Interviewer: A lone arginine stands out from a helix in this largely uncharged site, on a DUF1795 domain-containing protein from Pseudomonas.

The target sequence is: MARYLTQDLNVDLGDEMPEDTTLNMLQFRERQTTLVIARSALPEHQTLDEAYAFQLDLLHKRLAALTCTDPVTVFIGKDKPVEGREAVLQFTHANKPMYQLQLACQLPGQQRLLVLNYSKHSALSEADIGHWRAIKDSLHFA

The starting nanobody is: QVQLVESGGGLVQVGGSLRLSCVVSGSISVFDLLGWYRQAPGKRREMVADILNGELINYAGSVKGRFTISRDNAKKTSYLQMNNVKPEDTGVYYCRLLSPRDYWGQGTQVTVSS

Folding the sequences together gives this model.
């Protein structure tokens, strides 16, 4: 039985498993941070590394003030079975600074990309980085 | 081979609204650049709106506050909602996908009349 849960709904979708094409945007008003969860296809001829490198190159060309750490390999999910890439980005967008922690991974056994962006308009504090780590450590893949 | 097909162009009165649609026949990654450009006769193609990194929306200054770009991931469709149109918005509107190859649609004509 496919079950769909949000903050406001718990709904039984029946036997057919839907494809989730939503984008989640979660604001933490007291922290002034935002978590975005994005889902898409990973094109048939691209690896995660190729797709990640492409998007970083695009951002460097479009965002004149971009600084970005070299992507590092991370392992996420319960018992850490899922390999991802993480980078720290800083740039200016719409005349505001943006400080972003970005995690990208390929869903196991699928040509599907999952991206989590944790961002703030000012420097991320130790508490903010702790929150991000807790979010990553809590991930459980279905 | 990726194909982009624009629709929704046509004649619109000054101050009116149009919604342009672009259907993509291939996969779209969150990492792709997805956007709308326009070209008036004798001018270079200019960016109207795009989405970077799945979430960073950008507008040309001349359309900010009047136009809205959006996407429907299930339908693989990008939309450009054009409100309060002006004569200077007249031109051919092109959908663009950079993934990493650069794909462009055929264009759809928008003509703003008094």
């Amino acid at each position: 039985m496919a079950r769909y849960l949000t903050q406001d709904l718990n709904v039984d979708l029946g036997d057919e498993m839907p494809e989730d094409t939503t984008l989640n945007m979660l604001q933490f008003r007291e922290r002034q941070t935002t978590l975005v969860i994005a889902r898409s296809a990973l094109p048939e001829h691209q690896t995660l590394d190729e797709a990640y490198a492409f998007q970083l190159d695009l951002l460097h060309k479009r965002l004149a003030a971009l600084t970005c750490t070299d992507p590092v390999t991370v392992f996420i999910g319960k018992d850490k079975p899922v390999e991802g890439r993480e980078a720290v980005l800083q740039f200016t967008h719409a005349n505001k600074p943006m400080y972003q922690l970005q995690l990208a991974c390929q869903l196991p056994g699928q040509q599907r990309l999952l991206v989590l962006n944790y961002s703030k308009h000012s420097a991320l504090s130790e508490a903010d980085i702790g929150h991000w780590r807790a979010i990553k450590d809590s991930l459980h893949f279905a | 081979q990726v194909q982009l097909v624009e629709s929704g162009g046509g004649l619109v009165q000054v101050g009116g609204s149009l919604r342009l649609s672009c259907v993509v026949s291939g996969s779209i990654s969150v990492f792709d650049l997805l956007g709308w450009y326009r070209q008036a006769p004798g001018k270079r193609r200019e960016m109207v709106a795009d989405i970077l990194n799945g979430e960073l929306i950008n507008y040309a200054g001349s359309v900010k506050g009047r136009f809205t770009i959006s996407r429907d991931n299930a339908k693989k469709t990008s939309y450009l909602q054009m409100n309060n149109v002006k004569p200077e918005d007249t031109g051919v509107y092109y959908c663009r996908l950079l993934s990493p190859r650069d794909y462009w649609g055929q264009g759809t004509q928008v003509t703003v009349s008094s």

Numbering runs sequentially along each chain, with no antibody scheme. How do they meet?

Designer: That arginine, target R62, forms a salt bridge with binder D50. The binder's CDR1 lies between a helix and strands, CDR2 reaches target F91 and H93, and CDR3 rests on target F54. All structures and binding effects here are computed, so they may be mistaken.

Interviewer: What does N58Y do in the binder's CDR2?

Designer: Predicted binding is weaker. The asparagine hydrogen-bonds to target H93, whereas tyrosine packs against H93 and L63. The added packing apparently cannot repay the lost bond.

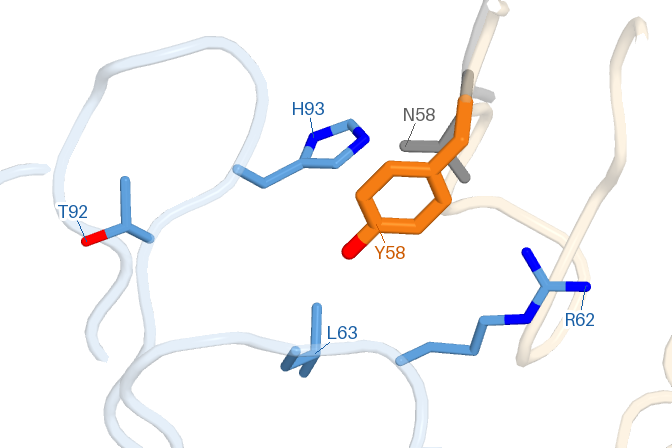
N58Y near target R62, L63, T92 and H93, with the old side chain gray, the new one orange and target residues blue. Throughout, dashed lines are the polar contacts of just the one model drawn; the discussion ignores those that don't recur across predictions.

Interviewer: And I28Y, in CDR1?

Designer: It strengthens predicted binding and becomes the incumbent. Isoleucine grazes target S40 and A41, and tyrosine also brushes P43. Binder N53 gains packing on target Q55, while binder S29 and V30 lose some of theirs. The benefit may be indirect.

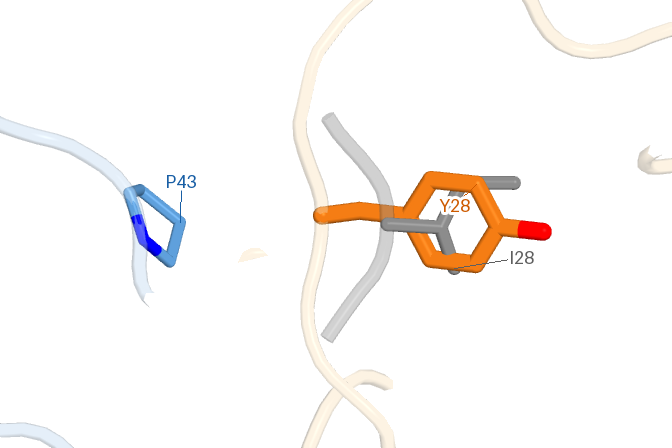
I28Y beside target P43.

Interviewer: With Y28 in place, what about I57S in CDR2?

Designer: Predicted binding is about the same, so the incumbent stays. Both residues hydrogen-bond to target H93 through the backbone, which probably makes the side chain secondary.

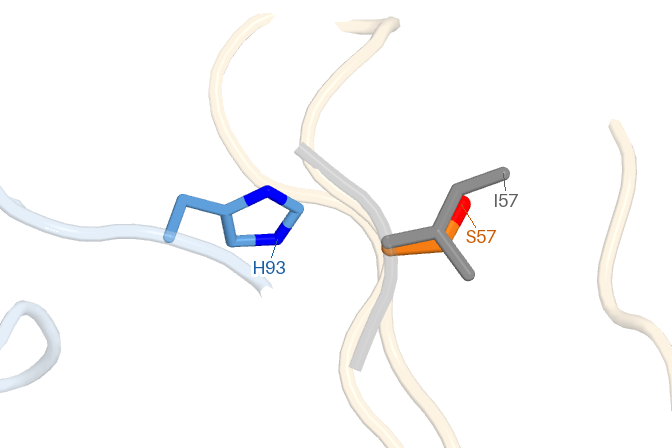
I57S beside target H93.

Interviewer: How does L33S fare in CDR1?

Designer: It leaves predicted binding essentially level and is not kept. Leucine packs on target L58, while serine only skims L58 and R62. Binder L98 and P100 pick up target L58 and Q46, respectively, perhaps compensating.

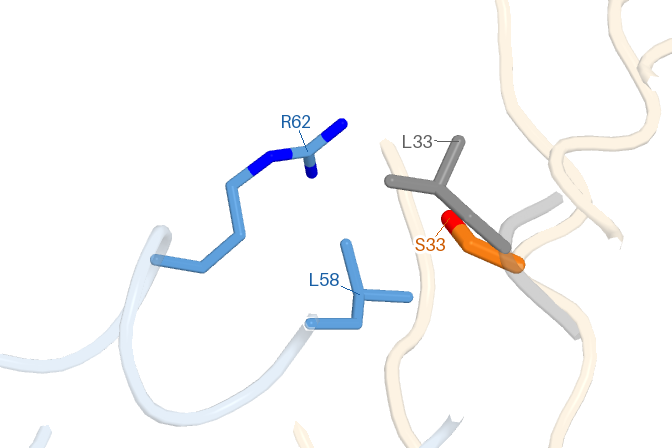
L33S near target L58 and R62.

Interviewer: What happens with S99L in CDR3?

Designer: Predicted binding is far weaker. Serine lightly touches target Q46 and F54, and with leucine no reliable pose emerges. There may be little room here.

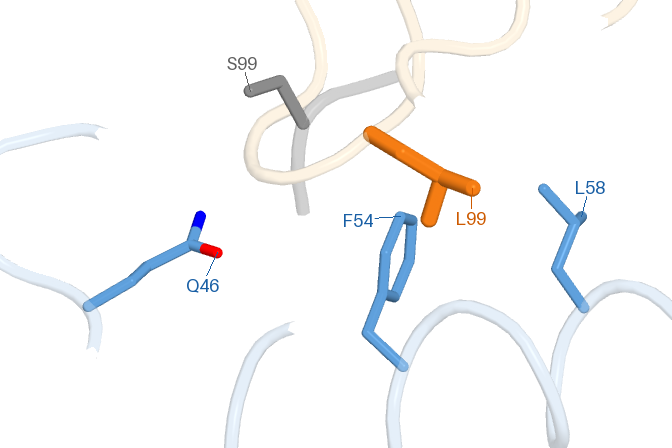
S99L laid onto the earlier pose, near target Q46, F54 and L58.

Interviewer: E55R reverses a charge in CDR2. What follows?

Designer: Weaker predicted binding. Glutamate accepts a hydrogen bond from target N117; arginine gives that up and lies against target L23 and V36. Binder N53 also loses its packing on target Q55. An acceptor seems better suited here.

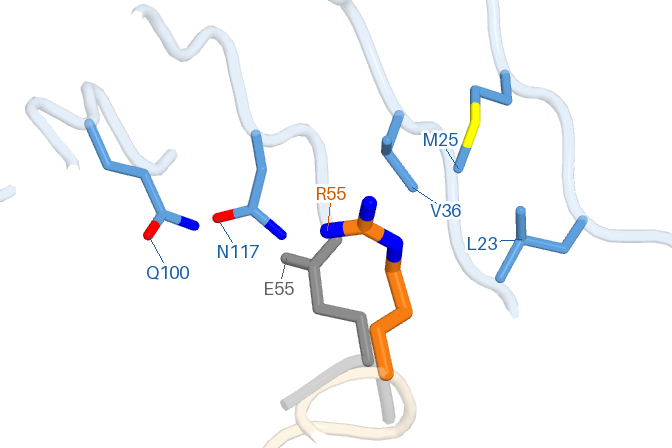
E55R among target L23, M25, V36, Q100 and N117.

Interviewer: And F31L, in CDR1?

Designer: Predicted binding becomes much weaker. The phenylalanine nestles between target A51, Y52 and Q55 on the helix and L113 and V115 on a strand. Leucine yields no dependable pose, suggesting that hydrophobicity without the ring's size and shape is insufficient.

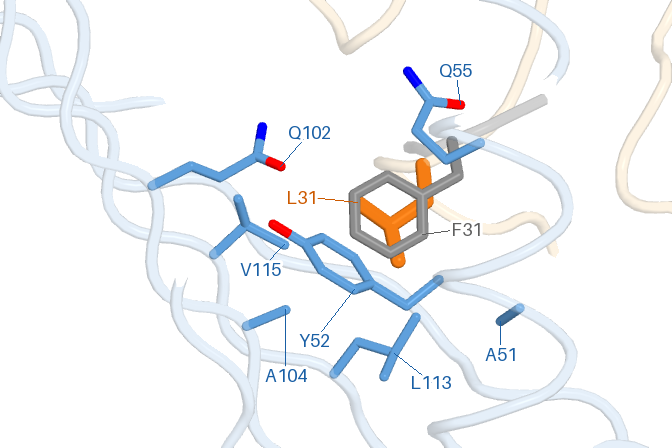
F31L among target A51, Y52, Q55, L113 and V115.

Interviewer: What does L56F do in CDR2?

Designer: It greatly weakens predicted binding. Leucine fits against target L63, F91 and H93, but the phenylalanine variant cannot be placed with confidence. A rigid ring may be too bulky there.

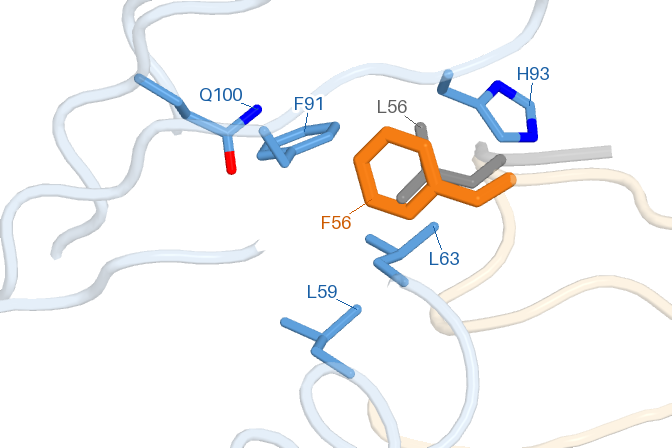
L56F near target L63, F91 and H93.

Interviewer: How about F31T?

Designer: Far weaker predicted binding, with no trustworthy pose. Threonine is small and partly polar, so it presumably cannot span the space that the ring fills between target Y52 and V115.

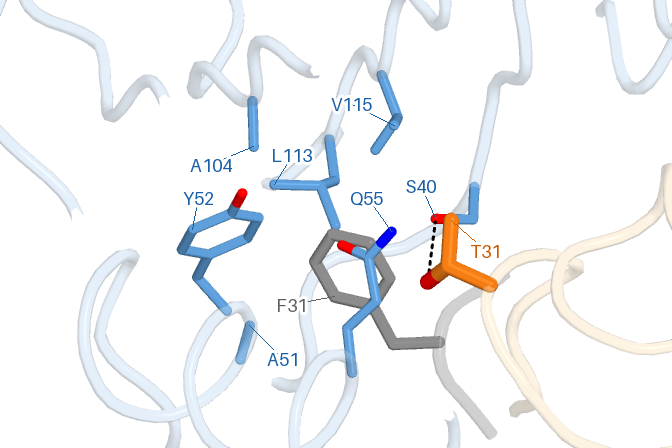
F31T among target A51, Y52, Q55, L113 and V115.

Interviewer: What comes of D50A in CDR2?

Designer: Predicted binding is much weaker, and the pose becomes uncertain. Alanine has no charge to pair with target R62, so the salt bridge looks like an anchor.

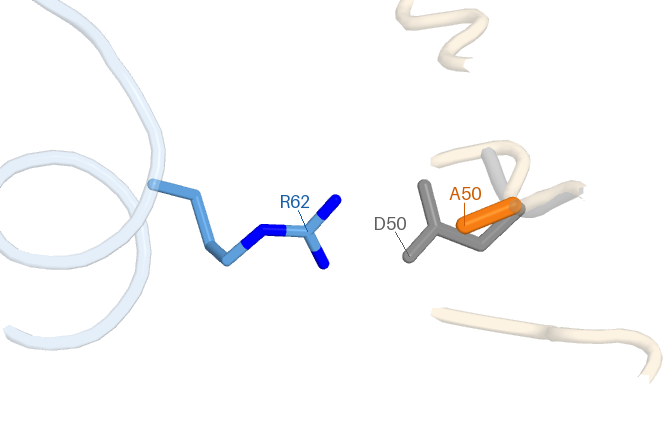
D50A laid onto the earlier pose, beside target R62.

Interviewer: And S99F?

Designer: This also makes predicted binding far weaker. Serine's light touch on target Q46 and F54 gives way to no convincing pose. As with leucine, crowding is a plausible cause.

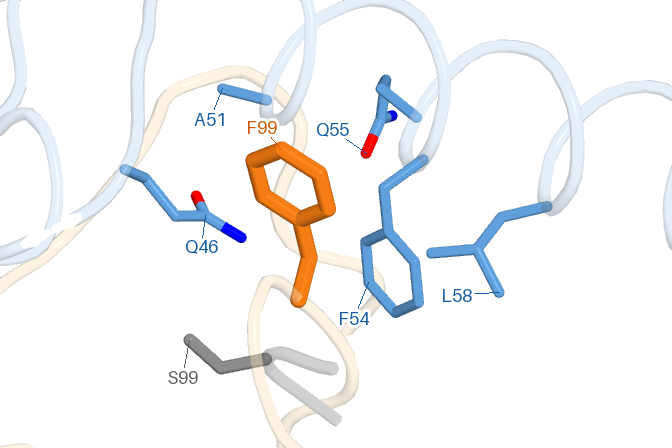
S99F near target Q46, F54 and L58.

Interviewer: What about S99T?

Designer: Predicted binding is stronger, and T99 joins Y28 in the incumbent. Threonine keeps a hydroxyl and adds only a methyl, which fits the idea of limited room. Yet it merely brushes target F54, no longer reaching Q46, and binder L98 loses its packing on F54. The contacts do not explain the gain.

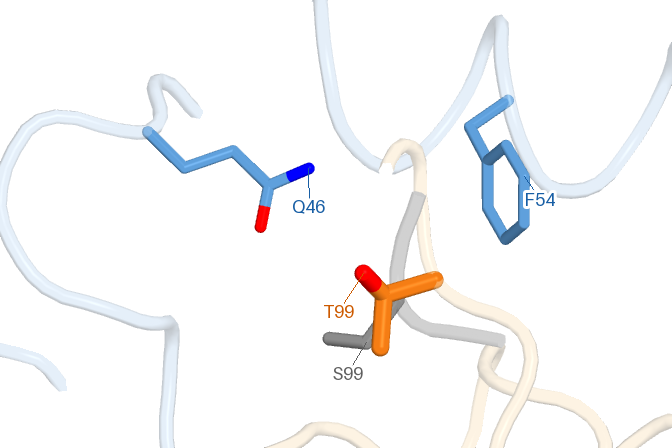
S99T near target Q46 and F54.

Interviewer: How does L56F fare on this incumbent?

Designer: Predicted binding is again far weaker. Leucine's fit against target L63, F91 and H93 is replaced by an unresolved pose, so T99 does not rescue the ring.

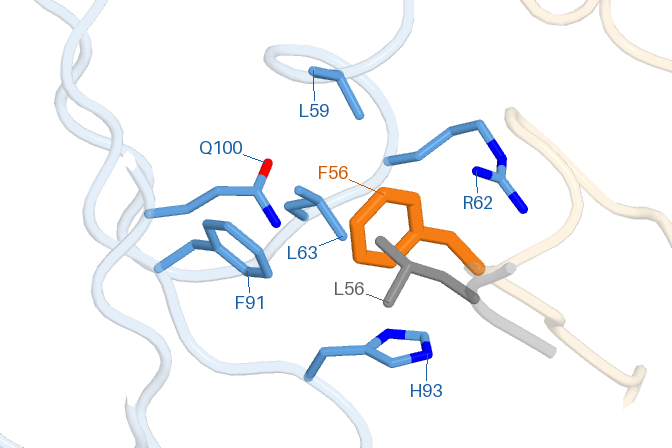
L56F among target L59, L63, F91 and H93.

Interviewer: What does D32G do in CDR1?

Designer: It gives stronger predicted binding and is carried forward with Y28 and T99. Aspartate just touches target F54; glycine skims F54 and L58. Binder L98 regains F54, although binder L33, L52 and N53 shed some packing on target leucines. Removing a charge beside a greasy surface may help, as may glycine's backbone freedom.

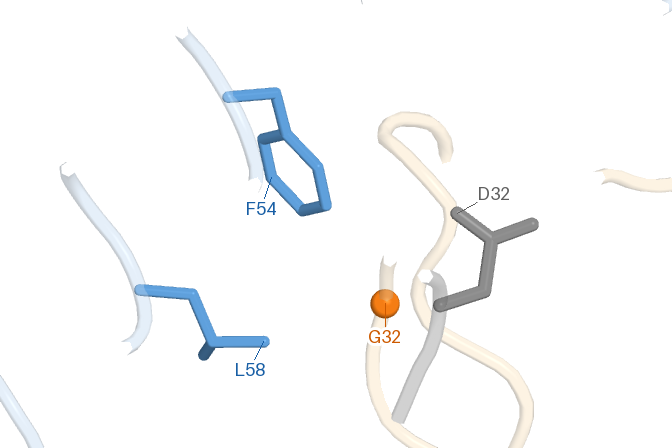
D32G near target F54 and L58.

Interviewer: And N53S, in CDR2?

Designer: Predicted binding turns much weaker. In the incumbent, this asparagine hydrogen-bonds to target Q55. The serine variant has no credible pose, perhaps because its side chain is too short to keep that bond.

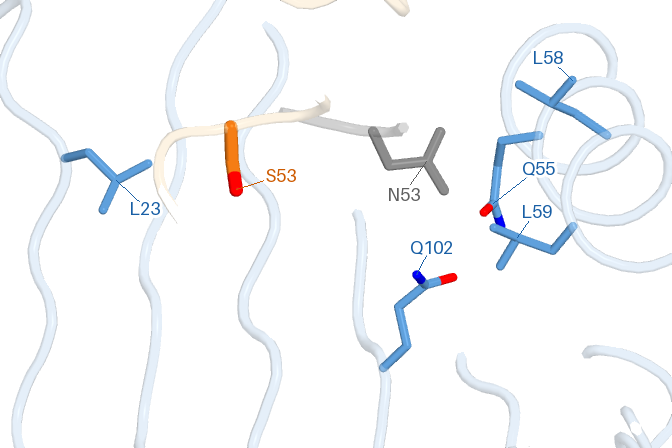
N53S laid onto the earlier pose, near target Q55, L58 and L59.

Interviewer: What about D50A, with G32 and T99 present?

Designer: Once more, predicted binding is far weaker and no pose is secure. The design still appears to depend on pairing with target R62.

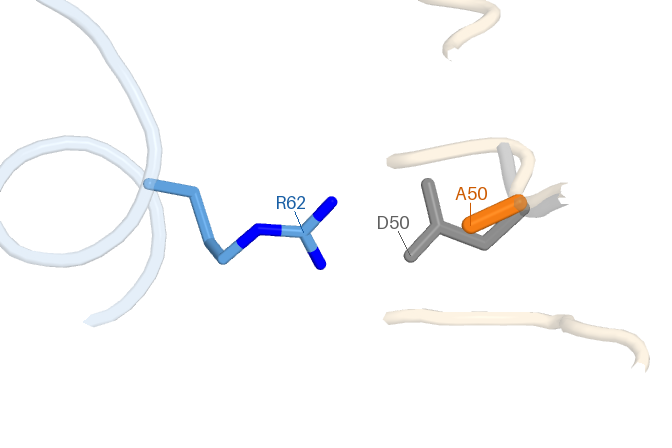
D50A laid onto the preceding design's pose, next to target R62.

Interviewer: How does the step to S29E go, in CDR1?

Designer: It leaves predicted binding much weaker. Serine sits lightly against target S40, A41, P43, Q46 and L113. With glutamate, the binder adopts a different pose, in which that residue makes no consistent contact. A longer, charged side chain may not suit the original spot.

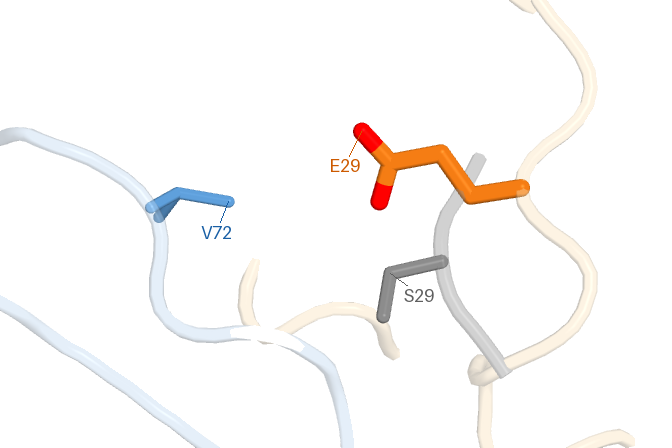
S29E near target V72, with the old binder laid onto the new pose.

Interviewer: And F31Q?

Designer: Predicted binding is far weaker, with no settled pose. The ring by now also packs on target A104, and a flexible, polar glutamine probably suits that mostly hydrophobic pocket poorly. Like leucine and threonine, it lacks a broad, flat face.

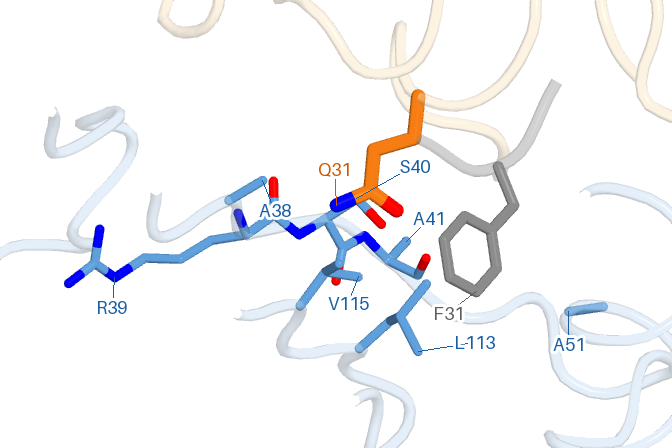
F31Q laid onto the earlier pose, near target S40, A51, L113 and V115.

Interviewer: Which design comes out best overall?

Designer: I28Y+D32G+S99T, with far stronger predicted binding than the start and a confidently modelled interface. All three changes sit at positions that only lightly touch the target.

Its sequence is: QVQLVESGGGLVQVGGSLRLSCVVSGSYSVFGLLGWYRQAPGKRREMVADILNGELINYAGSVKGRFTISRDNAKKTSYLQMNNVKPEDTGVYYCRLLTPRDYWGQGTQVTVSS

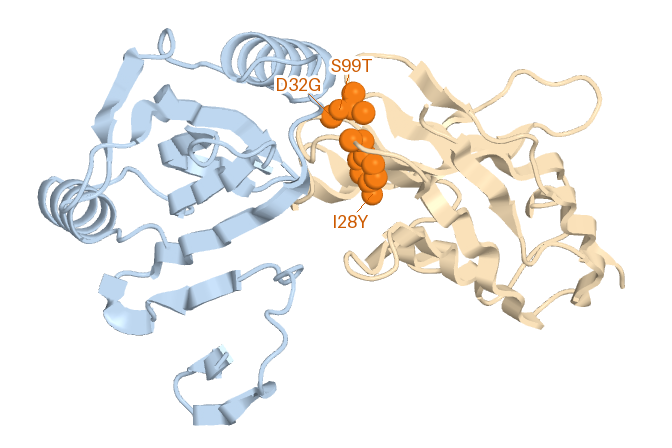
The final complex, with the target pale blue, the binder pale orange and the side chains that differ from the start as orange spheres.

Interviewer: So what does this target want from a binder?

Designer: The predictions favor an aromatic ring at binder position 31, filling the pocket around target Y52, L113 and V115, and an acid at 50 to pair with R62. They favor leucine at 56 against target L63, F91 and H93. Hydrogen bonds run from binder N53 to target Q55, from binder E55 to target N117 and from binder N58 to target H93. Binder L52, L98 and P100 add helix packing, though they are untested.

Around that core, the predictions prefer tyrosine at 28, glycine at 32 and threonine at 99, and tolerate serine at 33 or 57. They argue against bulk at 99, a ring at 56, glutamate at 29, losing the ring at 31 or the charge at 50, shortening 53, and trading the hydrogen bonds at 55 and 58 for packing.